User: The target is an HTH arsR-type domain-containing protein from Oscillospiraceae.

Target sequence: MSNILNEEAAVKVFNALSDKTRLNIVRELMSGEKACSELISRFNLSKSTFSHHAKVLARCGLVEFRREGKFLFFSLNREVLGGCIELLK

Starting antibody Fv: VH: EVQLVESGGDLVKPGGSLKLSCAASGFTFEDYFMSWVRQTPDKRLEWVATIIDGIDLSYYPDTVKGRFTISRDNAKNTLYLQMSSLKSEDTAMYYCTRIIQSIITGVYGMDYWGQGTSVTVSS VL: NIMMTQSPSSLAVSAGEKVTMNCKSSQSIYHSQWKRNALAWYQQKPGQSPKLLIYWVSNRASGVPDRFTGSGSGTDFTLTISSVQTEDLAVYYCHQYLRLSHLTFGGGTKLEIK

Modelled complex:
Amino acid sequence: MSNILNEEAAVKVFNALSDKTRLNIVRELMSGEKACSELISRFNLSKSTFSHHAKVLARCGLVEFRREGKFLFFSLNREVLGGCIELLK
Amino acid sequence: EVQLVESGGDLVKPGGSLKLSCAASGFTFEDYFMSWVRQTPDKRLEWVATIIDGIDLSYYPDTVKGRFTISRDNAKNTLYLQMSSLKSEDTAMYYCTRIIQSIITGVYGMDYWGQGTSVTVSS
Amino acid sequence: NIMMTQSPSSLAVSAGEKVTMNCKSSQSIYHSQWKRNALAWYQQKPGQSPKLLIYWVSNRASGVPDRFTGSGSGTDFTLTISSVQTEDLAVYYCHQYLRLSHLTFGGGTKLEIK
């Protein structure tokens, strides 16, 4: 069971998800980690636009990173997402 | 083989600024996340900053957030730590570290540490 | 915040003896994607930088002798040295790396050789 987030942390998560692109990026990550280049291509984003969205998702704790050679991989922190849901129950 | 060499440590007054450098060699620098860790005089280790290259993102603990900035220059194989508004509690040995990652096991630990550079903040 | 607590703060043993030291995290450090606890052990010999010893609880880093063994589950972890050598004189630190945004270390266990 996910831990409950405090309200301040949860507000940051909800703000991050209040954008259609960021919401869909999170939905894409539900199936596992994805390369940065794959997400940019799939959503037809510029690198700078993607970087902005990635930073918003990272600063609220929803996404995490792994580097493998030149590739940067994104993954979802399911515990943070679950913690927001638990707060609303 | 892998080498991390820190420099720039000095004696500074409270409120002062200092920029540390870490020269990296023996590996493909741009392929790794990099971090700074400090060791205070009581021998405690404290993580100070991590840089996520590629998306211009850095992480800091609350103790230094807003005062310290980690950056890197991949062309020069150099990691930096810009410190400002220094306090006596920032007195420490500052280590440059490499975060190791693997396809099989994911992200784990800091596998290489430099020799450190000493920062003393005293009134 | 994930706090790491080590015990004992120091200990002294004779060469050849078995040593066990403990590390406790204040909350889970289990990584759901990698299905492992994100715990490392570092060795810092006098006058030297810390050196990675163990990662993911029980995996020895390259060049680390077999006498060093890591174990643990839940929030309780141990480092064991099966037959202490004189060169093992050091401070040992545990470290959690569950999230790159929040990295913490234990306070250390100083090992002395009588």
């Amino acid at each position: 069971m996910s831990n409950i987030l405090n309200e301040e942390a949860a507000v940051k998560v909800f703000n991050a998800l209040s954008d259609k692109t960021r919401l869909n990026i999170v939905r894409e990550l539900m199936s596992g980690e994805k390369a940065c280049s794959e997400l940019i291509s799939r959503f037809n984003l510029s690198k700078s636009t993607f970087s902005h969205h990635a930073k918003v998702l990272a600063r609220c704790g929803l996404v995490e990173f792994r580097r493998e050679g030149k590739f940067l991989f994104f993954s979802l922190n399911r515990e943070v997402l679950g913690g927001c849901i638990e707060l609303l129950k | 083989e892998v080498q991390l060499v820190e420099s720039g440590g000095d004696l500074v007054k409270p409120g002062g600024s200092l920029k540390l450098s870490c020269a990296a060699s023996g590996f493909t620098f741009e392929d790794y996340f990099m971090s700074w860790v400090r060791q205070t005089p009581d021998k405690r280790l404290e993580w100070v900053a991590t840089i996520i290259d590629g998306i211009d993102l850095s992480y800091y603990p609350d103790t230094v957030k807003g005062r310290f900035t980690i950056s890197r220059d991949n062309a020069k194989n150099t990691l930096y730590l810009q410190m400002s508004s220094l306090k006596s509690e920032d007195t420490a040995m500052y280590y440059c570290t490499r975060i190791i990652q693997s396809i099989i096991t994911g992200v784990y630990g800091m596998d290489y540490w430099g020799q450190g550079t000493s920062v003393t903040v005293s009134s | 915040n994930i706090m790491m607590t080590q015990s004992p703060s120091s200990l002294a043993v004779s060469a050849g003896e078995k040593v066990t030291m403990n590390c406790k995290s204040s909350q889970s450090i289990y990584h759901s994607q990698w299905k492992r606890n994100a715990l490392a052990w570092y060795q810092q010999k006098p006058g030297q930088s810390p050196k990675l010893l163990i990662y993911w609880v029980s995996n020895r880093a390259s060049g680390v002798p077999d006498r060093f063994t890591g174990s643990g589950s839940g929030t309780d972890f141990t480092l064991t040295i099966s037959s202490v050598q004189t060169e093992d004189l050091a401070v040992y630190y545990c470290h959690q790396y569950l999230r790159l945004s929040h990295l913490t270390f234990g306070g250390g266990t100083k090992l002395e050789i009588k």

Each chain is numbered sequentially, with H: marking heavy-chain residues, L: light-chain residues and no prefix the target's. All structures, and all verdicts on whether binding rises, falls or holds, are computed rather than measured.

The first mutant is L:L100E, at a CDR-L3 leucine that grazes F65. Keep, cut, or indifferent?

Model: Cut; predicted binding worsens. The model finds no reliable pose, perhaps because the new negative charge sits too near E64.

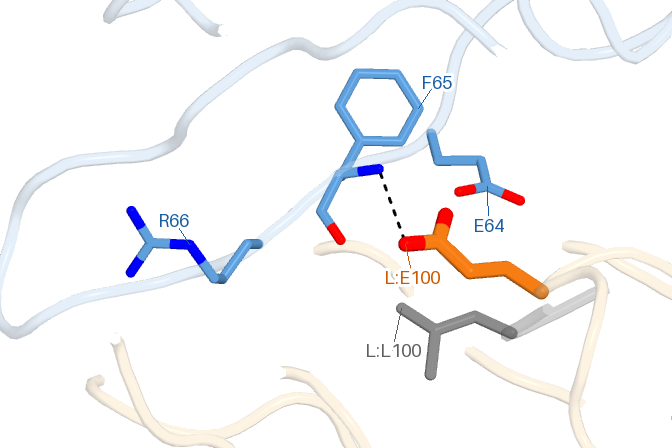
L:L100E beside E64, F65 and R66, with the old side chain gray, the new one orange and target residues blue. These views use one predicted model apiece and draw its polar contacts as dashes; some don't hold up in repeat predictions, and the text doesn't count them.

User: H:D31 in CDR-H1 rests against G69. True or false: H:D31N would outperform the start.

Model: False; the two are predicted to roughly tie. Asparagine keeps the G69 contact and adds a hydrogen bond to the K70 backbone, to no clear benefit. The starting design stays.

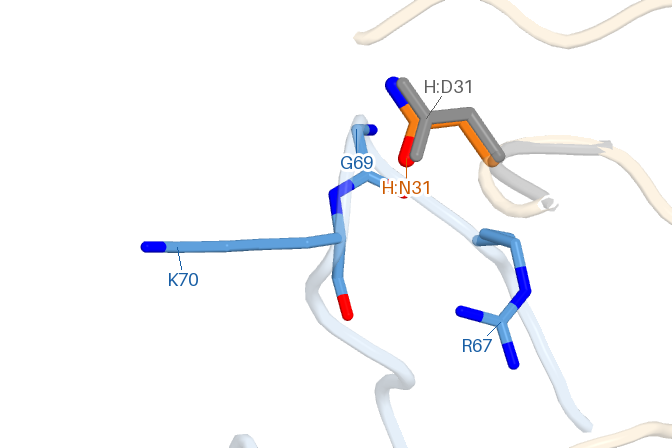
H:D31N with R67, G69 and K70.

User: H:I103 in CDR-H3 packs against E68. What consequence does H:I103R have?

Model: Predicted binding becomes stronger, making this the best design so far. Arginine still lies against E68 and adds a salt bridge, so a positive charge probably suits this acidic neighbor better than a plain hydrocarbon.

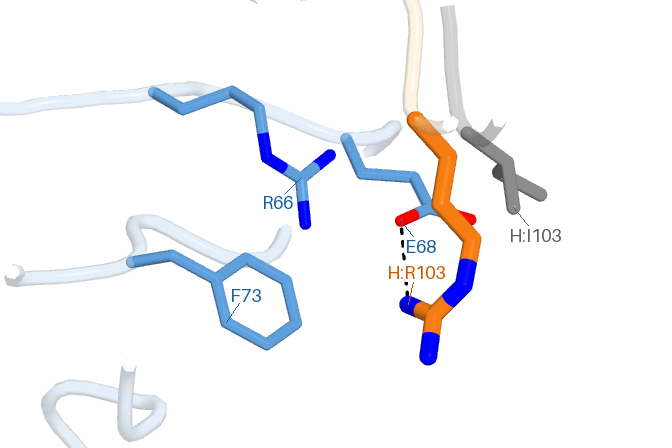
H:I103R with R66, E68 and F73.

User: Briefly: H:Q101D/H:R103W and binding? The glutamine packs on R67 and hydrogen-bonds to its backbone, while the arginine pairs with E68.

Model: The pair greatly impairs predicted binding and is dropped. Aspartate hardly reaches R67, and tryptophan lies against R66 and E68 with no salt bridge. H:V107 also leaves R66. New hydrogen bonds from H:D31 and H:Y108 to the target backbone apparently cannot compensate, though either change could be responsible.

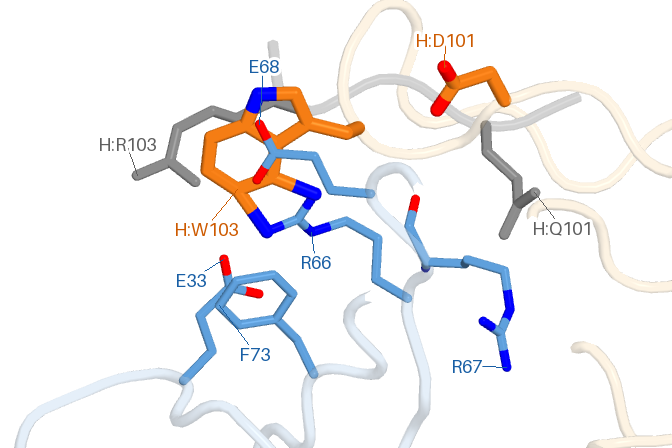
H:Q101D/H:R103W with R66, R67 and E68.

User: H:Y32 only brushes R67, while L:R99 forms salt bridges with E64 and E79 and a hydrogen bond with N77. Is H:Y32Q/L:R99N less sticky?

Model: Yes, it is predicted to be less sticky, so it is set aside. H:Q32 still brushes R67, L:N99 keeps only the N77 bond, and H:V107 loses R66. The missing salt bridges are a likely cause, but the two changes cannot be separated.

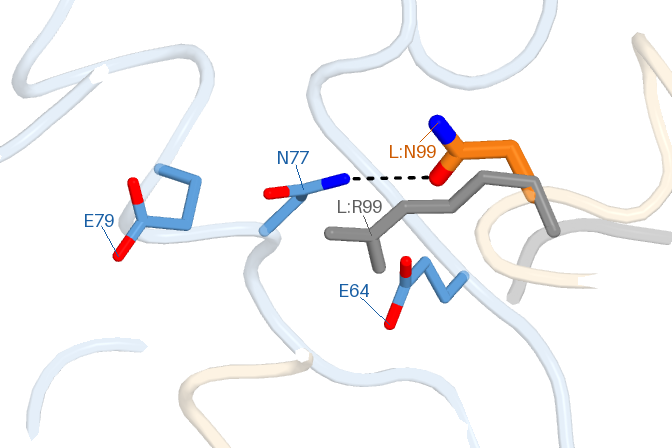
L:R99N with E64, N77 and E79.

User: Give me a call on H:I104K, at a CDR-H3 residue with no lasting target contact.

Model: Indifferent; predicted binding is about flat, and the isoleucine stays. Lysine finds no steady partner either, so its charge seems to go unused.

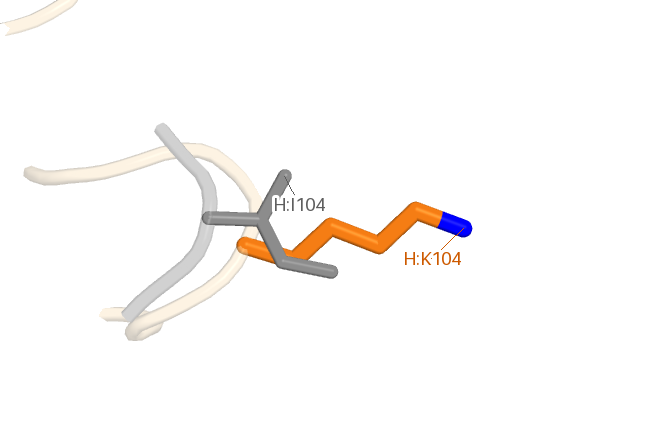
H:I104K, with no target residue near enough to draw.

User: H:L57 in CDR-H2 packs on K55, R59 and F65, and L:H31 in CDR-L1 hydrogen-bonds to E64. True or false: H:L57F/L:H31N would outperform the best design so far.

Model: True, it is predicted to, and both changes carry forward. Phenylalanine lies along the helix at K55, A58 and R59, while H:Y59 picks up F65. L:N31 makes no stable contact. The broad ring may cover that helix face better, but neither change is tested alone.

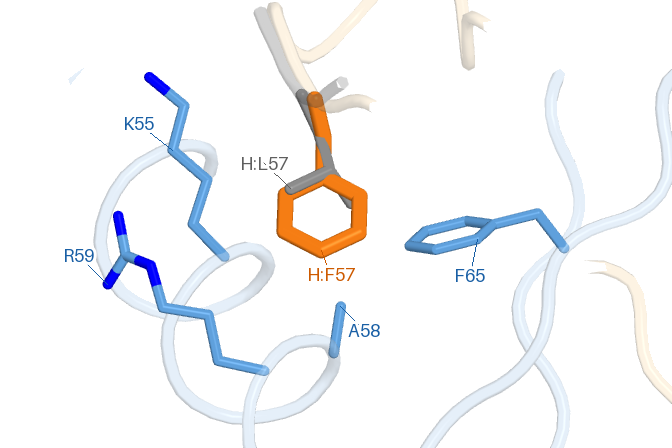
H:L57F with K55, A58, R59 and F65.

User: H:D56 forms a salt bridge with K55, and L:R99 with E64 and E79. What does H:D56N/L:R99I do to binding?

Model: Predicted binding becomes far weaker, and the mutant is discarded. No convincing pose emerges. Removing complementary charges at two separate sites plausibly explains this, though their shares are unknown.

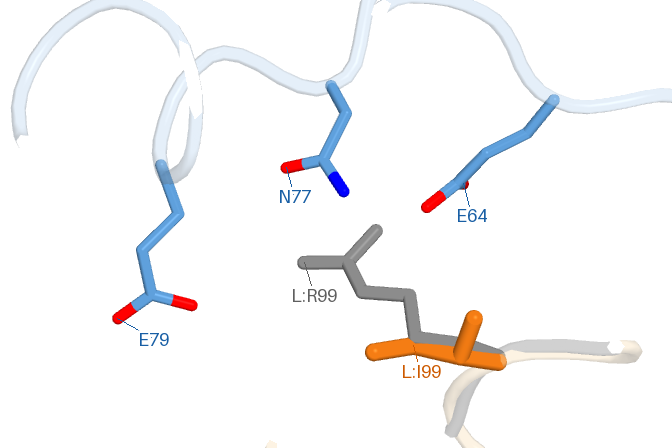
L:R99I laid onto the earlier design's pose, with E64, N77 and E79.

User: H:I55 in CDR-H2 packs against A54, F65, L72 and F74, and its backbone hydrogen-bonds to S51. Briefly: H:I55V?

Model: It sharply impairs predicted binding, so isoleucine stays. Valine retains S51, F65 and L72 but loses A54 and F74, and H:Q101 stops packing on R67. Being one carbon smaller, it probably underfills this hydrophobic pocket between helix and strands.

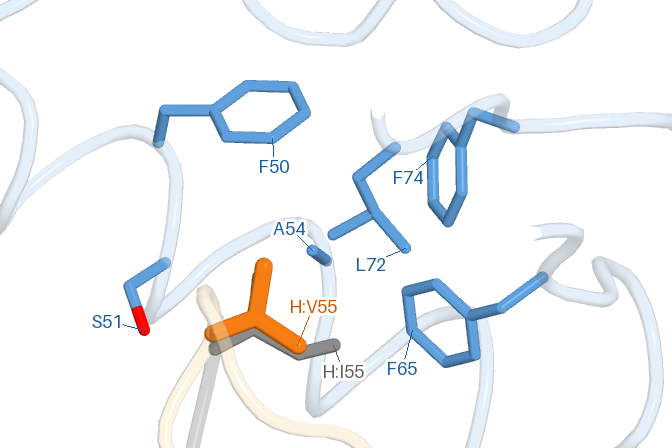
H:I55V with S51, A54, F65, L72 and F74.

User: H:F33 in CDR-H1 lies against F65, R66, R67 and L72, while H:S102 just grazes R66. Does H:F33E/H:S102L make the binder less sticky?

Model: Yes, far less in the prediction, so neither is kept. The complex has no dependable pose. Despite the nearby arginines, glutamate is probably a poor substitute for a ring against F65 and L72, although the leucine may contribute too.

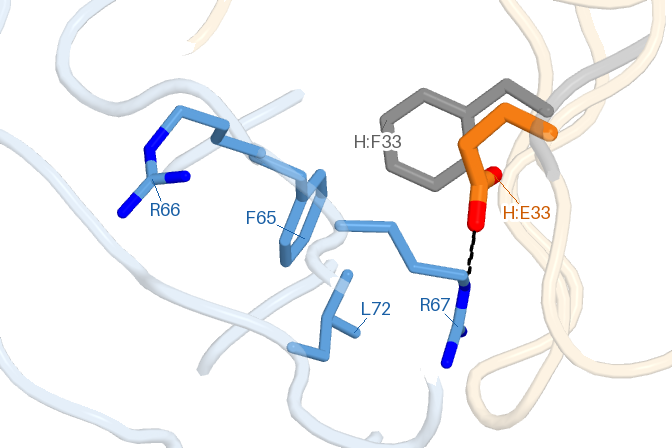
H:F33E with F65, R66, R67 and L72.

User: H:R103Y replaces the arginine paired with E68. Keep, cut, or indifferent?

Model: Cut; modelled binding worsens. Tyrosine scarcely contacts E68. Since arginine beats both isoleucine and tyrosine here, charge likely matters more than bulk.

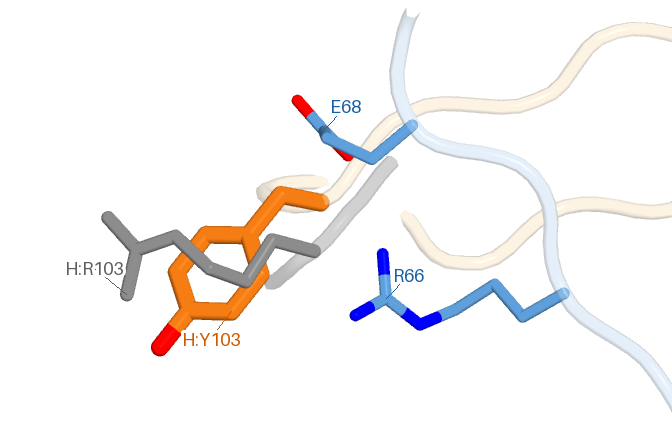
H:R103Y with R66 and E68.

User: H:G54 lightly touches R67, and L:R99 bridges to E64 and E79. True or false: H:G54D/L:R99I would outperform the best design so far.

Model: False; it is predicted to underperform badly and is dropped. The model cannot place it with confidence. L:R99I is shared with an earlier poor mutant, which casts suspicion on it, but replacing glycine could also strain the CDR-H2 turn.

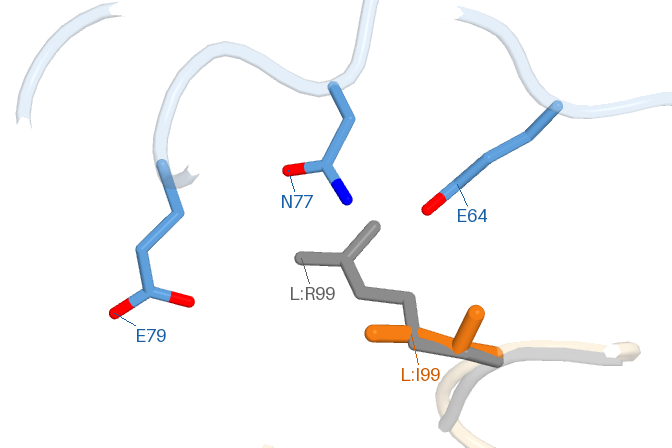
L:R99I placed on the earlier design's pose, beside E64, N77 and E79.

User: What consequence does H:I55L have, at the isoleucine that sits against A54, F65, L72 and F74?

Model: Predicted binding becomes weaker, so isoleucine remains. Leucine keeps all those neighbors and the S51 backbone bond, and L:Q33 gains a hydrogen bond to S75. The contacts do not explain the decline; isoleucine's branching may simply fit better.

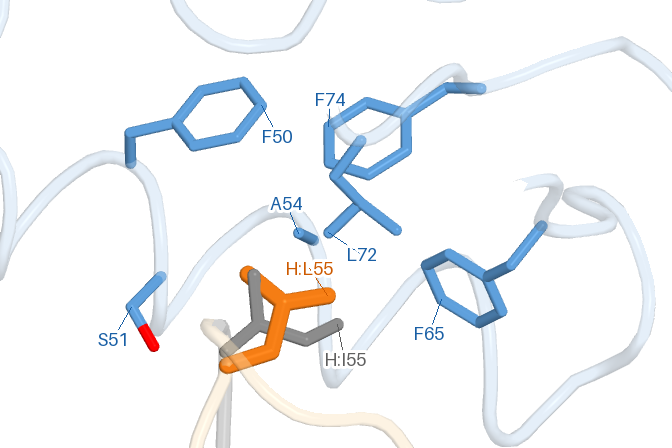
H:I55L with S51, A54, F65, L72 and F74.

User: Briefly: H:G54Q/H:I55A and binding? That replaces the glycine near R67 and the same pocket isoleucine.

Model: It severely impairs predicted binding and is not retained. Neither new residue holds a contact. H:D53 loses its backbone bond to R67, H:F57 leaves R59, and L:R99 stops packing on E64, while H:Y108 and L:L100 pick up E64 and L:Q33 reaches E33. An emptied pocket would fit the valine result, but the glutamine's part is unresolved.

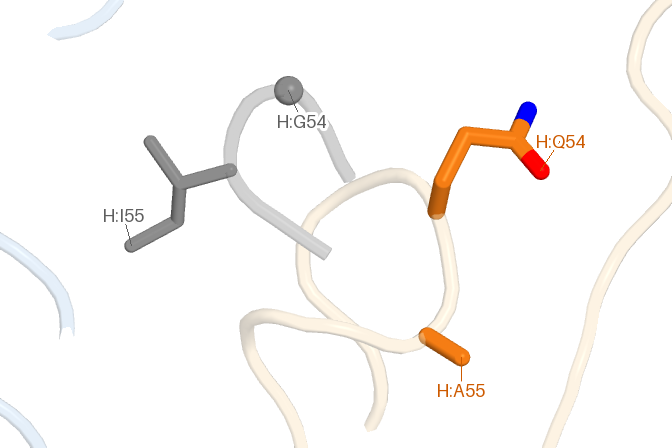
H:G54Q/H:I55A with the old binder laid onto the new pose and no target residue near enough to draw.

User: L:A61 in CDR-L2 has no steady contact with the target. Is L:A61D less sticky?

Model: No, it is predicted to be stickier and becomes the best design so far. The aspartate makes no steady contact either. Elsewhere, H:D56 gains a backbone hydrogen bond to K55, H:Y108 packs on E64 in place of L:R99, and L:S32 hydrogen-bonds to E79. Any effect seems indirect, and the contacts do not show how it arises.

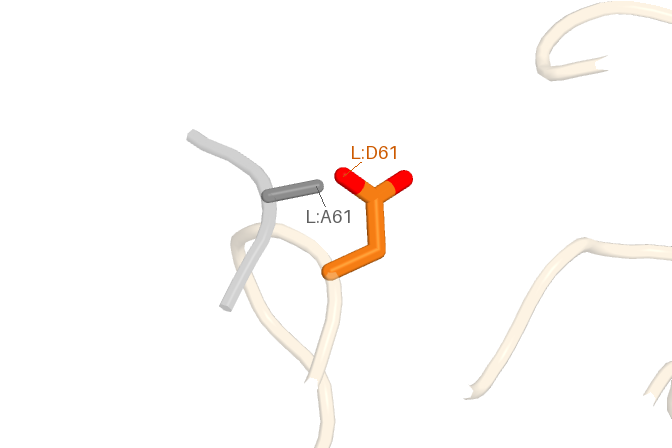
L:A61D, with no target residue close enough to show.

User: H:E30 in CDR-H1 forms a salt bridge with K70. Your call on H:E30S?

Model: Cut; predicted binding worsens. Serine only skims R67, and the bond from L:S32 to E79 also disappears. The short, neutral side chain presumably cannot replace the charge pairing with K70.

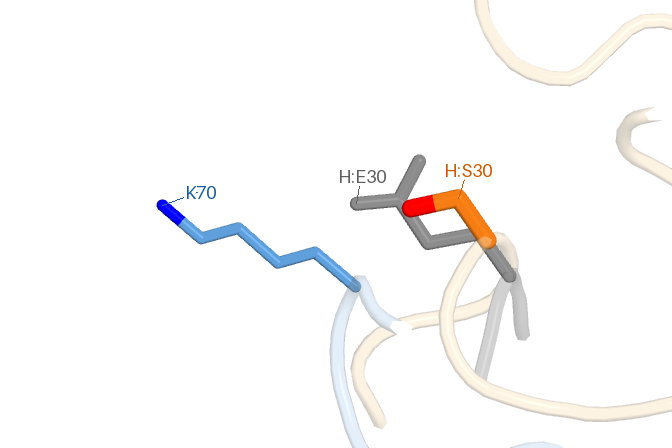
H:E30S with K70.

User: Which design is best overall, and what does this target want?

Model: The best carries H:L57F/H:I103R/L:H31N/L:A61D. It is predicted to bind far better than the start, with a confidently modelled interface.

Final sequence: VH: EVQLVESGGDLVKPGGSLKLSCAASGFTFEDYFMSWVRQTPDKRLEWVATIIDGIDFSYYPDTVKGRFTISRDNAKNTLYLQMSSLKSEDTAMYYCTRIIQSRITGVYGMDYWGQGTSVTVSS VL: NIMMTQSPSSLAVSAGEKVTMNCKSSQSIYNSQWKRNALAWYQQKPGQSPKLLIYWVSNRDSGVPDRFTGSGSGTDFTLTISSVQTEDLAVYYCHQYLRLSHLTFGGGTKLEIK

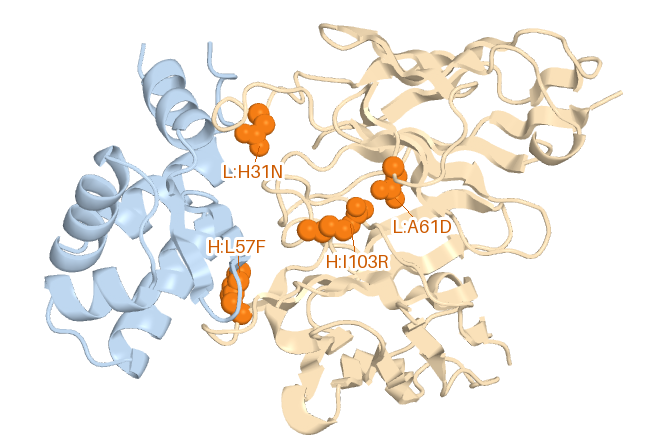
The final complex, with the target pale blue, the binder pale orange and side chains that differ from the start as orange spheres.

The predictions favor a hydrophobic center built around F65 and L72. The clearest preference is isoleucine at H:55, which also reaches A54 and F74; even valine and leucine fall short. H:F33, H:I52 and H:Y59 complete that patch, and H:F57 covers the neighboring helix. H:D53, H:Q101, H:S102 and H:Y108 add hydrogen bonds along the strand at F65 and R67.

Around the center, the predictions favor matched charges: H:E30 for K70, H:D56 for K55, and L:R99 for the acidic area around E79. Arginine is also preferred at H:103, although its E68 salt bridge is not among the final model's contacts. The evidence for H:F33, H:D56, H:F57, H:Q101 and L:R99 comes only from paired changes. Aspartate at L:61 helps in the model without touching the target.

The predictions argue against shrinking or reshaping H:I55, removing those paired charges, putting an aromatic at H:103, or placing an acid at L:100 beside E64.